Side-chain swaps in a nanobody against a Hymenobacter OmpH protein

The target was an OmpH family outer membrane protein from Hymenobacter, possibly a single domain of it. Its binding site was a mostly helical surface mixing acidic and hydrophobic side chains.

Target sequence: MKNTLYSLLLVGAFFSTSVLATAATNDTPAVAARAKTLTRQIADKTRLSEGQYVKVKQLNLRMLSEVENVKKQLAADPAALDQRLAEVQDHYEWDLAAILWPRQMAVYSEAKASMTALNIR

Starting nanobody: EVQLVESGGGVVQPGGSLRLSCAASGFTLSSYRMYWYRQAAGIERELIATISPDGSTRYVDSVKGRFTISRDNSENTMYLQMNSLRAEDTGLYYCARSESKNRYRLYWGQGTLVTVSS

Folding the sequences together gives this model.
Amino acid sequence: MKNTLYSLLLVGAFFSTSVLATAATNDTPAVAARAKTLTRQIADKTRLSEGQYVKVKQLNLRMLSEVENVKKQLAADPAALDQRLAEVQDHYEWDLAAILWPRQMAVYSEAKASMTALNIR
Amino acid sequence: EVQLVESGGGVVQPGGSLRLSCAASGFTLSSYRMYWYRQAAGIERELIATISPDGSTRYVDSVKGRFTISRDNSENTMYLQMNSLRAEDTGLYYCARSESKNRYRLYWGQGTLVTVSS
């Protein structure tokens, strides 16, 4: 999954040309603001350490950027979009579990329905 | 009913290899996300590797390239092959199964001790 994110981030490298619709990729202000909000929601509930906070913020930015790329790539194929977004969400929670302690991950799981910035569907 | 039994731990020199086993009973192992965690003294358990029902695997950076998670569905057993072991790999190794519902709760085994010492 991380390698897939790198591939999609390379598409975002066209952003500096402004002609290639790169404004809808992982560098948009809306994506960055949403990643910041989601990170704060998780930190408030799970009490992240400083090192965890940095890692969770980076993960959230990558995940939300991939969501925007997938929505663009599969806009005309709702069934494929649904499947791909479910995979993104599943891989995100695996990556998050690698950052959080088990007790923090349990708190996240109980609280995630109230984290509005996490709603990608 | 749900049981996870780890085995294969032991004492090994740096650079050595061990293969851990996690024998599952009370459920079909391939229907659940399975995890390997480890616990060094004074630290909470940390995730090191996972395998999903579809067979995909993930590893934390500190073990990538050295550890391989796998399973044998006919034996209902998960494995962790650990190569190029280092002193910081010392700890109690647990396998865990995810709860199948919307909650992140883990069923844990008893753990198997791995000691890497020169």

Residues are numbered sequentially along each chain, without an antibody numbering scheme, and CDR1 to CDR3 are the nanobody's variable loops. Every structure and every effect on binding described here was computed rather than measured. Each mutant was made from, and compared with, the working design, meaning the best sequence up to that point.

1. Arg58Tyr replaced a CDR2 arginine that lay against target Trp94 and formed a salt bridge with target Asp95. The mutant came out far behind in the prediction. It had no reliable pose from which to read new contacts, but a neutral ring could not have kept the salt bridge.

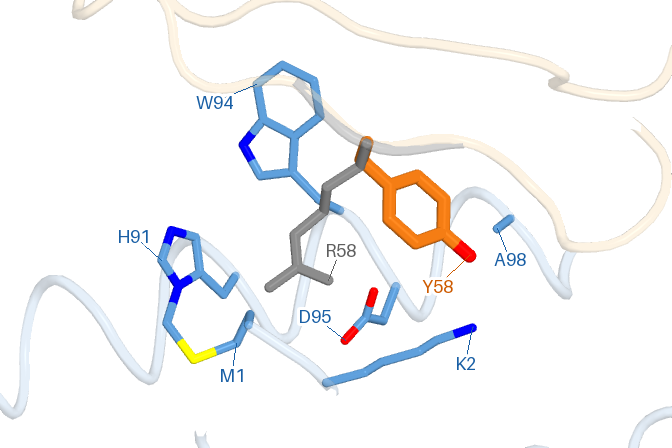
Arg58Tyr near target Trp94 and Asp95, with the old side chain gray, the new one orange and target residues blue. In every panel, a dashed line is a polar contact in that particular model; the discussion ignores those that don't recur across predictions.

2. Arg58Asn put a short amide in place of the same arginine, beside target Trp94 and Asp95. It scored far below the working design and could not be placed with confidence. Asparagine probably lacked both the reach and the charge for this spot.

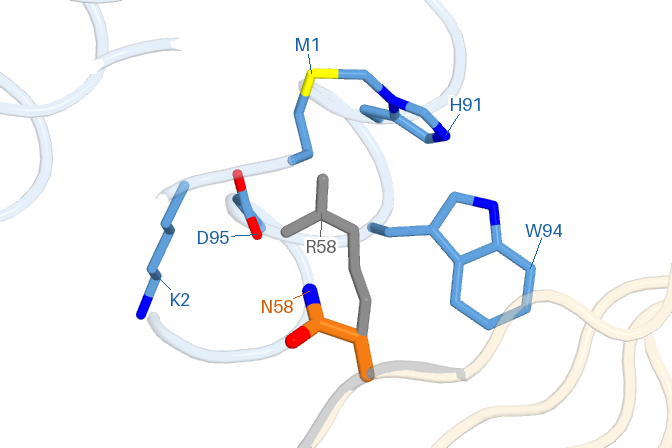
Arg58Asn near target His91, Trp94 and Asp95.

3. Arg58Leu offered the arginine's partners, target Trp94 and Asp95, a branched hydrocarbon. The modelled interaction got much weaker, and the pose was uncertain. Hydrophobic contact alone apparently could not substitute for a long side chain with a positive tip.

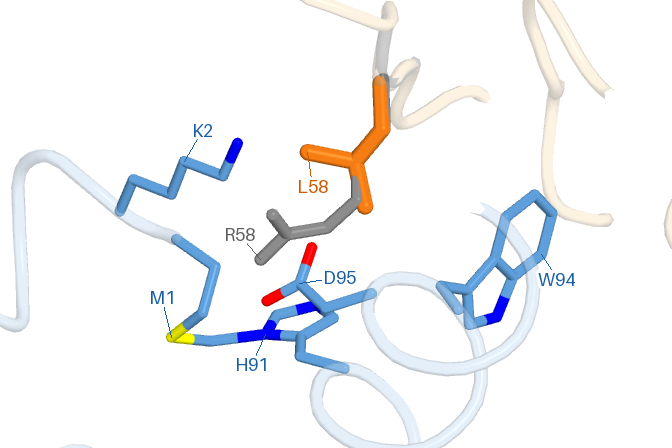
Arg58Leu beside target His91, Trp94 and Asp95.

4. Ser52Lys lengthened a CDR2 residue that rested on target Trp94. The predicted effect was positive, and this mutant became the working design. Lys52 formed a salt bridge with target Asp90, a plausible source of the gain on this acidic helix. CDR3 contacts shifted too: binder Arg103 left target Glu110 for target Asp90 and Glu93.

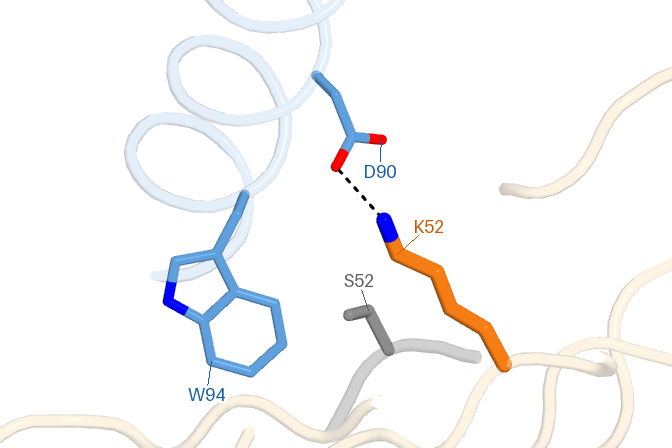
Ser52Lys with target Asp90 and Trp94.

5. Arg105Pro changed a CDR3 arginine that lay along target Glu110 and paired with its charge. The mutant ranked lower. Pro105 made no lasting contact, and binder Asn102 lost its hydrogen bond to target Ser109, suggesting that proline's constrained backbone disturbed the loop.

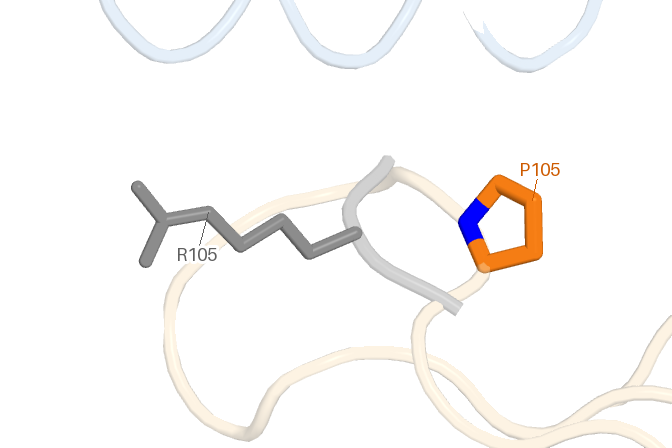
Arg105Pro, with the earlier binder laid onto the new pose.

6. Arg105Gly removed that side chain, and with it the partner of target Glu110. This swap scored far below the working design and yielded no trustworthy pose. Glycine's flexibility may have made the binding shape of CDR3 harder to hold.

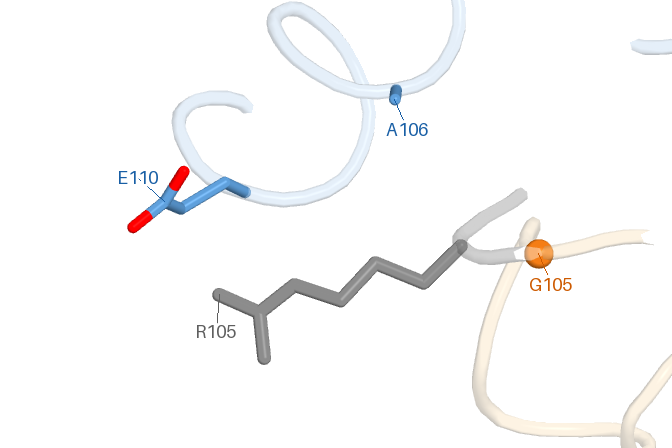
Arg105Gly near target Ala106 and Glu110.

7. Tyr104Arg exchanged a CDR3 ring that sat against target Glu93, Met105 and Ser109 for a charged chain. The predicted effect was strongly negative, with no dependable placement of the binder. Despite the acids nearby, this position seemed to need a broad ring more than a positive charge.

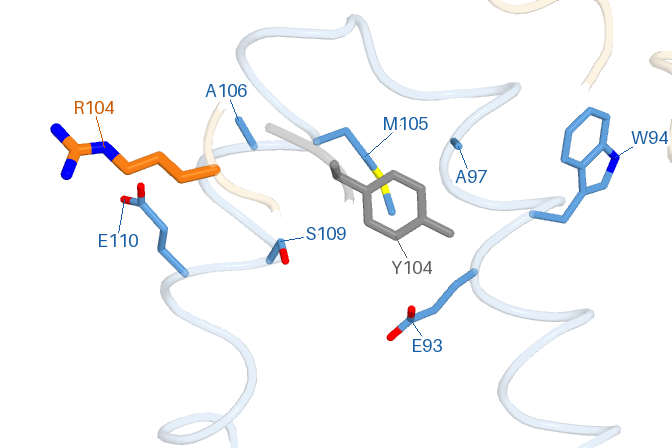
Tyr104Arg among target Glu93, Ala97, Met105 and Ser109.

8. Arg103Lys kept the charge of the CDR3 residue that bridged target Asp90 and Glu93. It ranked about level with the working design and was not adopted. Lys103 paired with target Glu110 instead, while binder Tyr104 gained contact with target Ala97. One arrangement apparently served as well as the other.

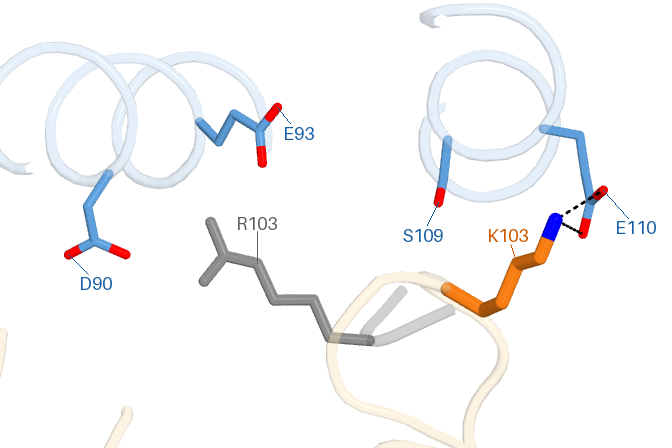
Arg103Lys with target Asp90, Glu93 and Glu110.

9. Tyr104Val placed a small branched side chain where the ring had met target Glu93, Met105 and Ser109. The mutant ranked far lower, and its pose was unresolved. Valine was probably too short to cover this patch.

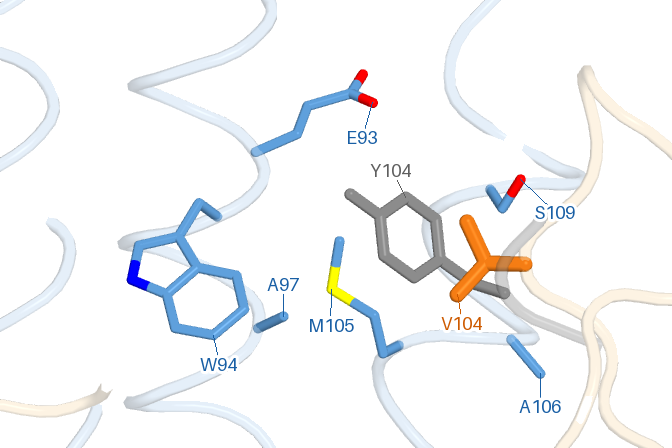
Tyr104Val among target Glu93, Ala97, Met105 and Ser109.

10. Arg58Asp+Tyr59Phe altered two CDR2 neighbours: the arginine touched target His91, Trp94 and Asp95, while the tyrosine only grazed target Trp94. The pair came out far behind in the prediction, without a credible pose. A negative charge near target Asp90 and Asp95 was the likelier cause, given the earlier swaps at binder position 58, although the two effects were not separated.

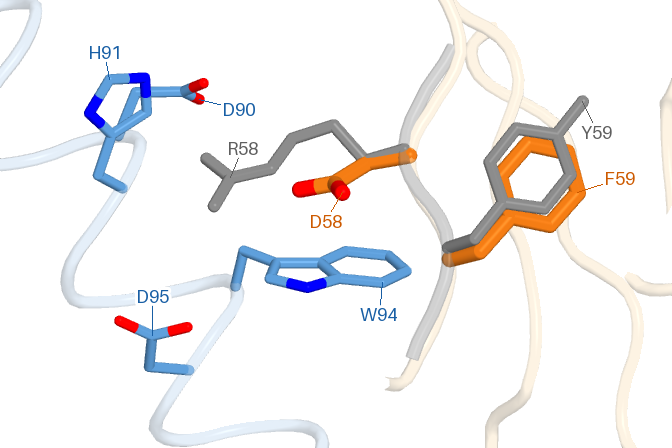
Arg58Asp+Tyr59Phe near target Asp90, His91, Trp94 and Asp95.

11. Tyr59Glu put an acid in place of the tyrosine that brushed target Trp94. The modelled interaction was essentially unchanged, so the working design stood. Glu59 also had little contact, although binder Val60 now leaned on target Trp94. Position 59 seemed too peripheral to matter much.

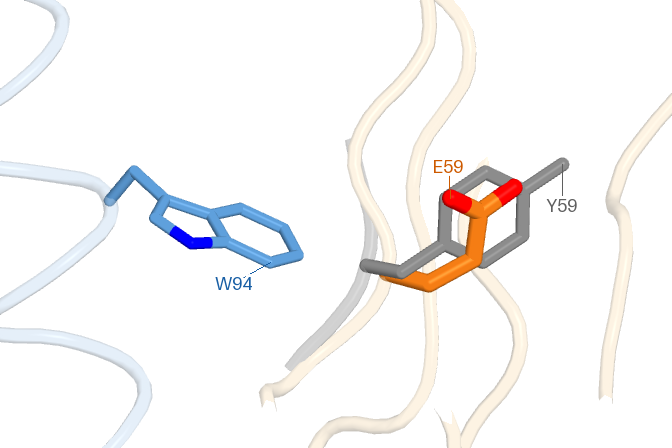
Tyr59Glu beside target Trp94.

12. Arg105His substituted an imidazole ring for the arginine paired with target Glu110. It scored about the same and was not carried forward. His105 had no stable partner, and binder Arg103 lost both salt bridges. The link to target Glu110 therefore looked dispensable, which pointed to backbone effects as the trouble with proline and glycine.

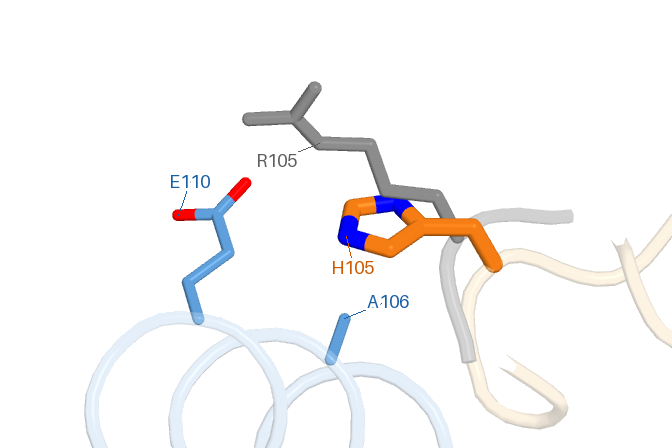
Arg105His near target Ala106 and Glu110.

13. Thr50Ile made a CDR2 residue touching target Trp94 more hydrophobic. The predicted effect was neutral, and threonine stayed. Ile50 kept the same contact, while binder Tyr104 gained contacts and binder Asn102 and Arg103 lost polar ones. These shifts may have cancelled out.

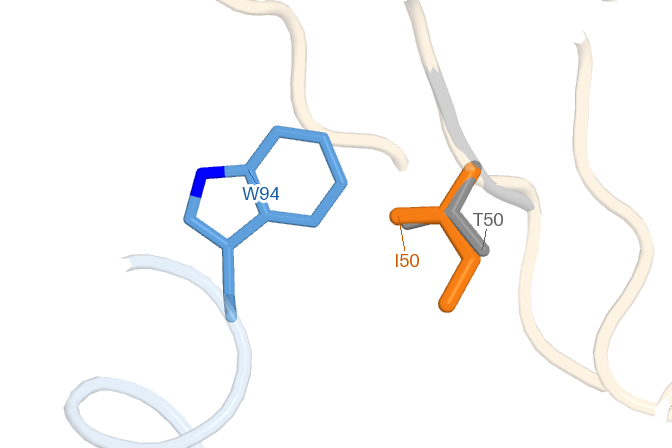
Thr50Ile beside target Trp94.

14. Tyr104Trp enlarged the ring lying against target Glu93, Met105 and Ser109. The mutant came out ahead in the prediction and became the working design. Trp104 made a hydrogen bond to target Glu93 and covered target Ala97, Met105 and Ser109, while binder Val60 reached target Trp94. The indole probably suited this patch by combining a wide nonpolar face with an NH donor.

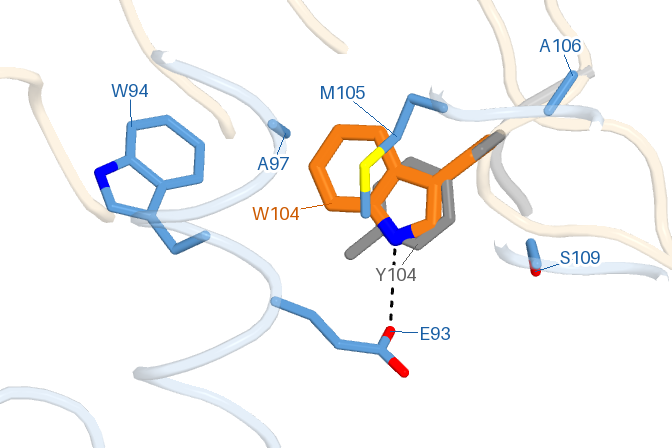
Tyr104Trp among target Glu93, Ala97, Met105 and Ser109.

15. Trp104Ile traded that indole, with its hydrogen bond to target Glu93 and its packing over target Ala97, Met105 and Ser109, for an aliphatic side chain. The modelled interaction became far weaker, and no convincing pose emerged. As with valine, hydrophobicity without a large flat ring seemed insufficient.

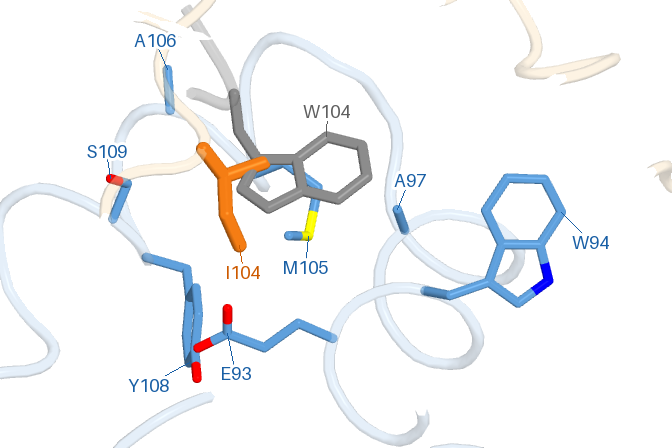
Trp104Ile among target Glu93, Ala97, Met105 and Ser109.

16. Arg33Tyr+Arg105Lys replaced two arginines, one in CDR1 bridging to target Asp90 and one in CDR3 bridging to target Glu110. The mutant scored above the working design and took its place. Tyr33 had no consistent contact, Lys105 rested on target Ala106, and binder Leu47 gained contact with target Ala98. Less crowding of positive charges around target Asp90 may have helped, but the contacts gave no clear explanation, and neither swap could be credited alone.

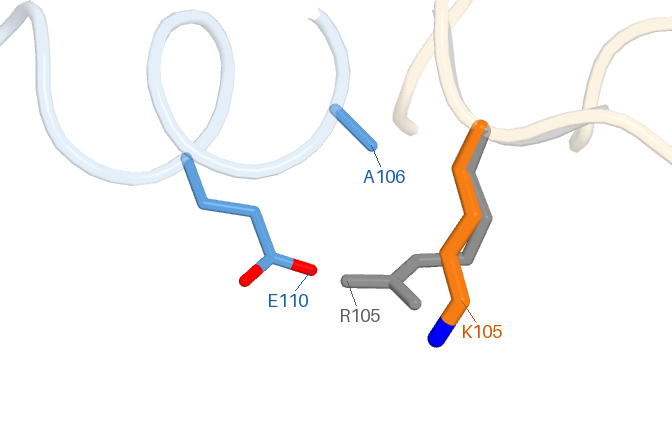
Arg105Lys near target Ala106 and Glu110.

17. Arg103Leu+Trp104Tyr changed the arginine paired with target Asp90 and Glu93, along with the tryptophan that hydrogen-bonded to target Glu93 and touched target Trp94, Ala97, Met105 and Ser109. The combination ranked lower and was dropped. Leu103 found no steady partner, and Tyr104 covered fewer residues without that hydrogen bond. Binder Lys105 gained a salt bridge to target Glu110. Since tyrosine had already ranked below tryptophan here, leucine's share of the loss was uncertain.

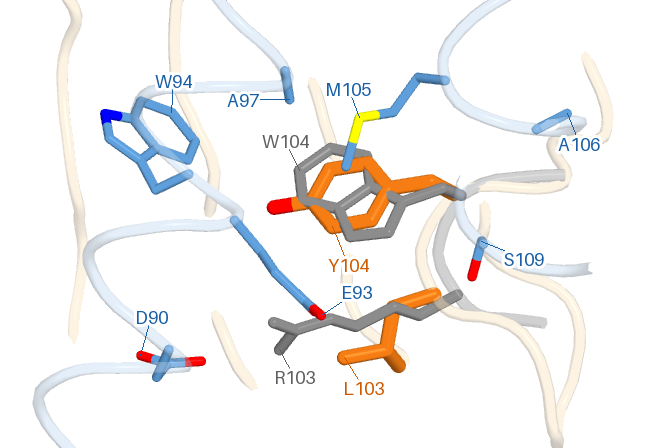
Arg103Leu+Trp104Tyr with target Asp90, Glu93, Trp94, Ala97 and Met105.

The best design overall was mutant 16, which carried Arg33Tyr+Ser52Lys+Tyr104Trp+Arg105Lys. It ranked far above the starting nanobody, and its interface was predicted with confidence.

Final sequence: EVQLVESGGGVVQPGGSLRLSCAASGFTLSSYYMYWYRQAAGIERELIATIKPDGSTRYVDSVKGRFTISRDNSENTMYLQMNSLRAEDTGLYYCARSESKNRWKLYWGQGTLVTVSS

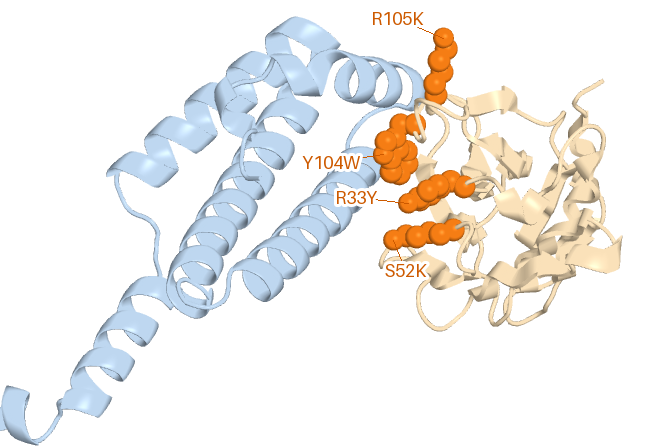
The whole final complex, with the target pale blue, the binder pale orange and the side chains that differ from the start as orange spheres.

Against this target, the predictions favored a large aromatic residue at binder position 104, preferably tryptophan, covering target Ala97 and Met105 and donating a hydrogen bond to target Glu93. They also favored long, positive side chains in CDR2: Lys52 and Arg58 both paired with target Asp90 in the final model, and Arg58 also engaged target His91 and Trp94. Around them, binder Leu47, Thr50 and Val60 surrounded target Trp94. Framework residues Tyr37, Glu44, Arg45 and Trp108, none of them varied, met target Trp101 or Pro102.

The predictions accepted arginine or lysine at binder position 103, tolerated the single swaps at 50 and 59, and did not require salt bridges from 33 or 105. They argued against replacing binder Arg58, against aliphatic residues or arginine at 104, and against glycine or proline at 105.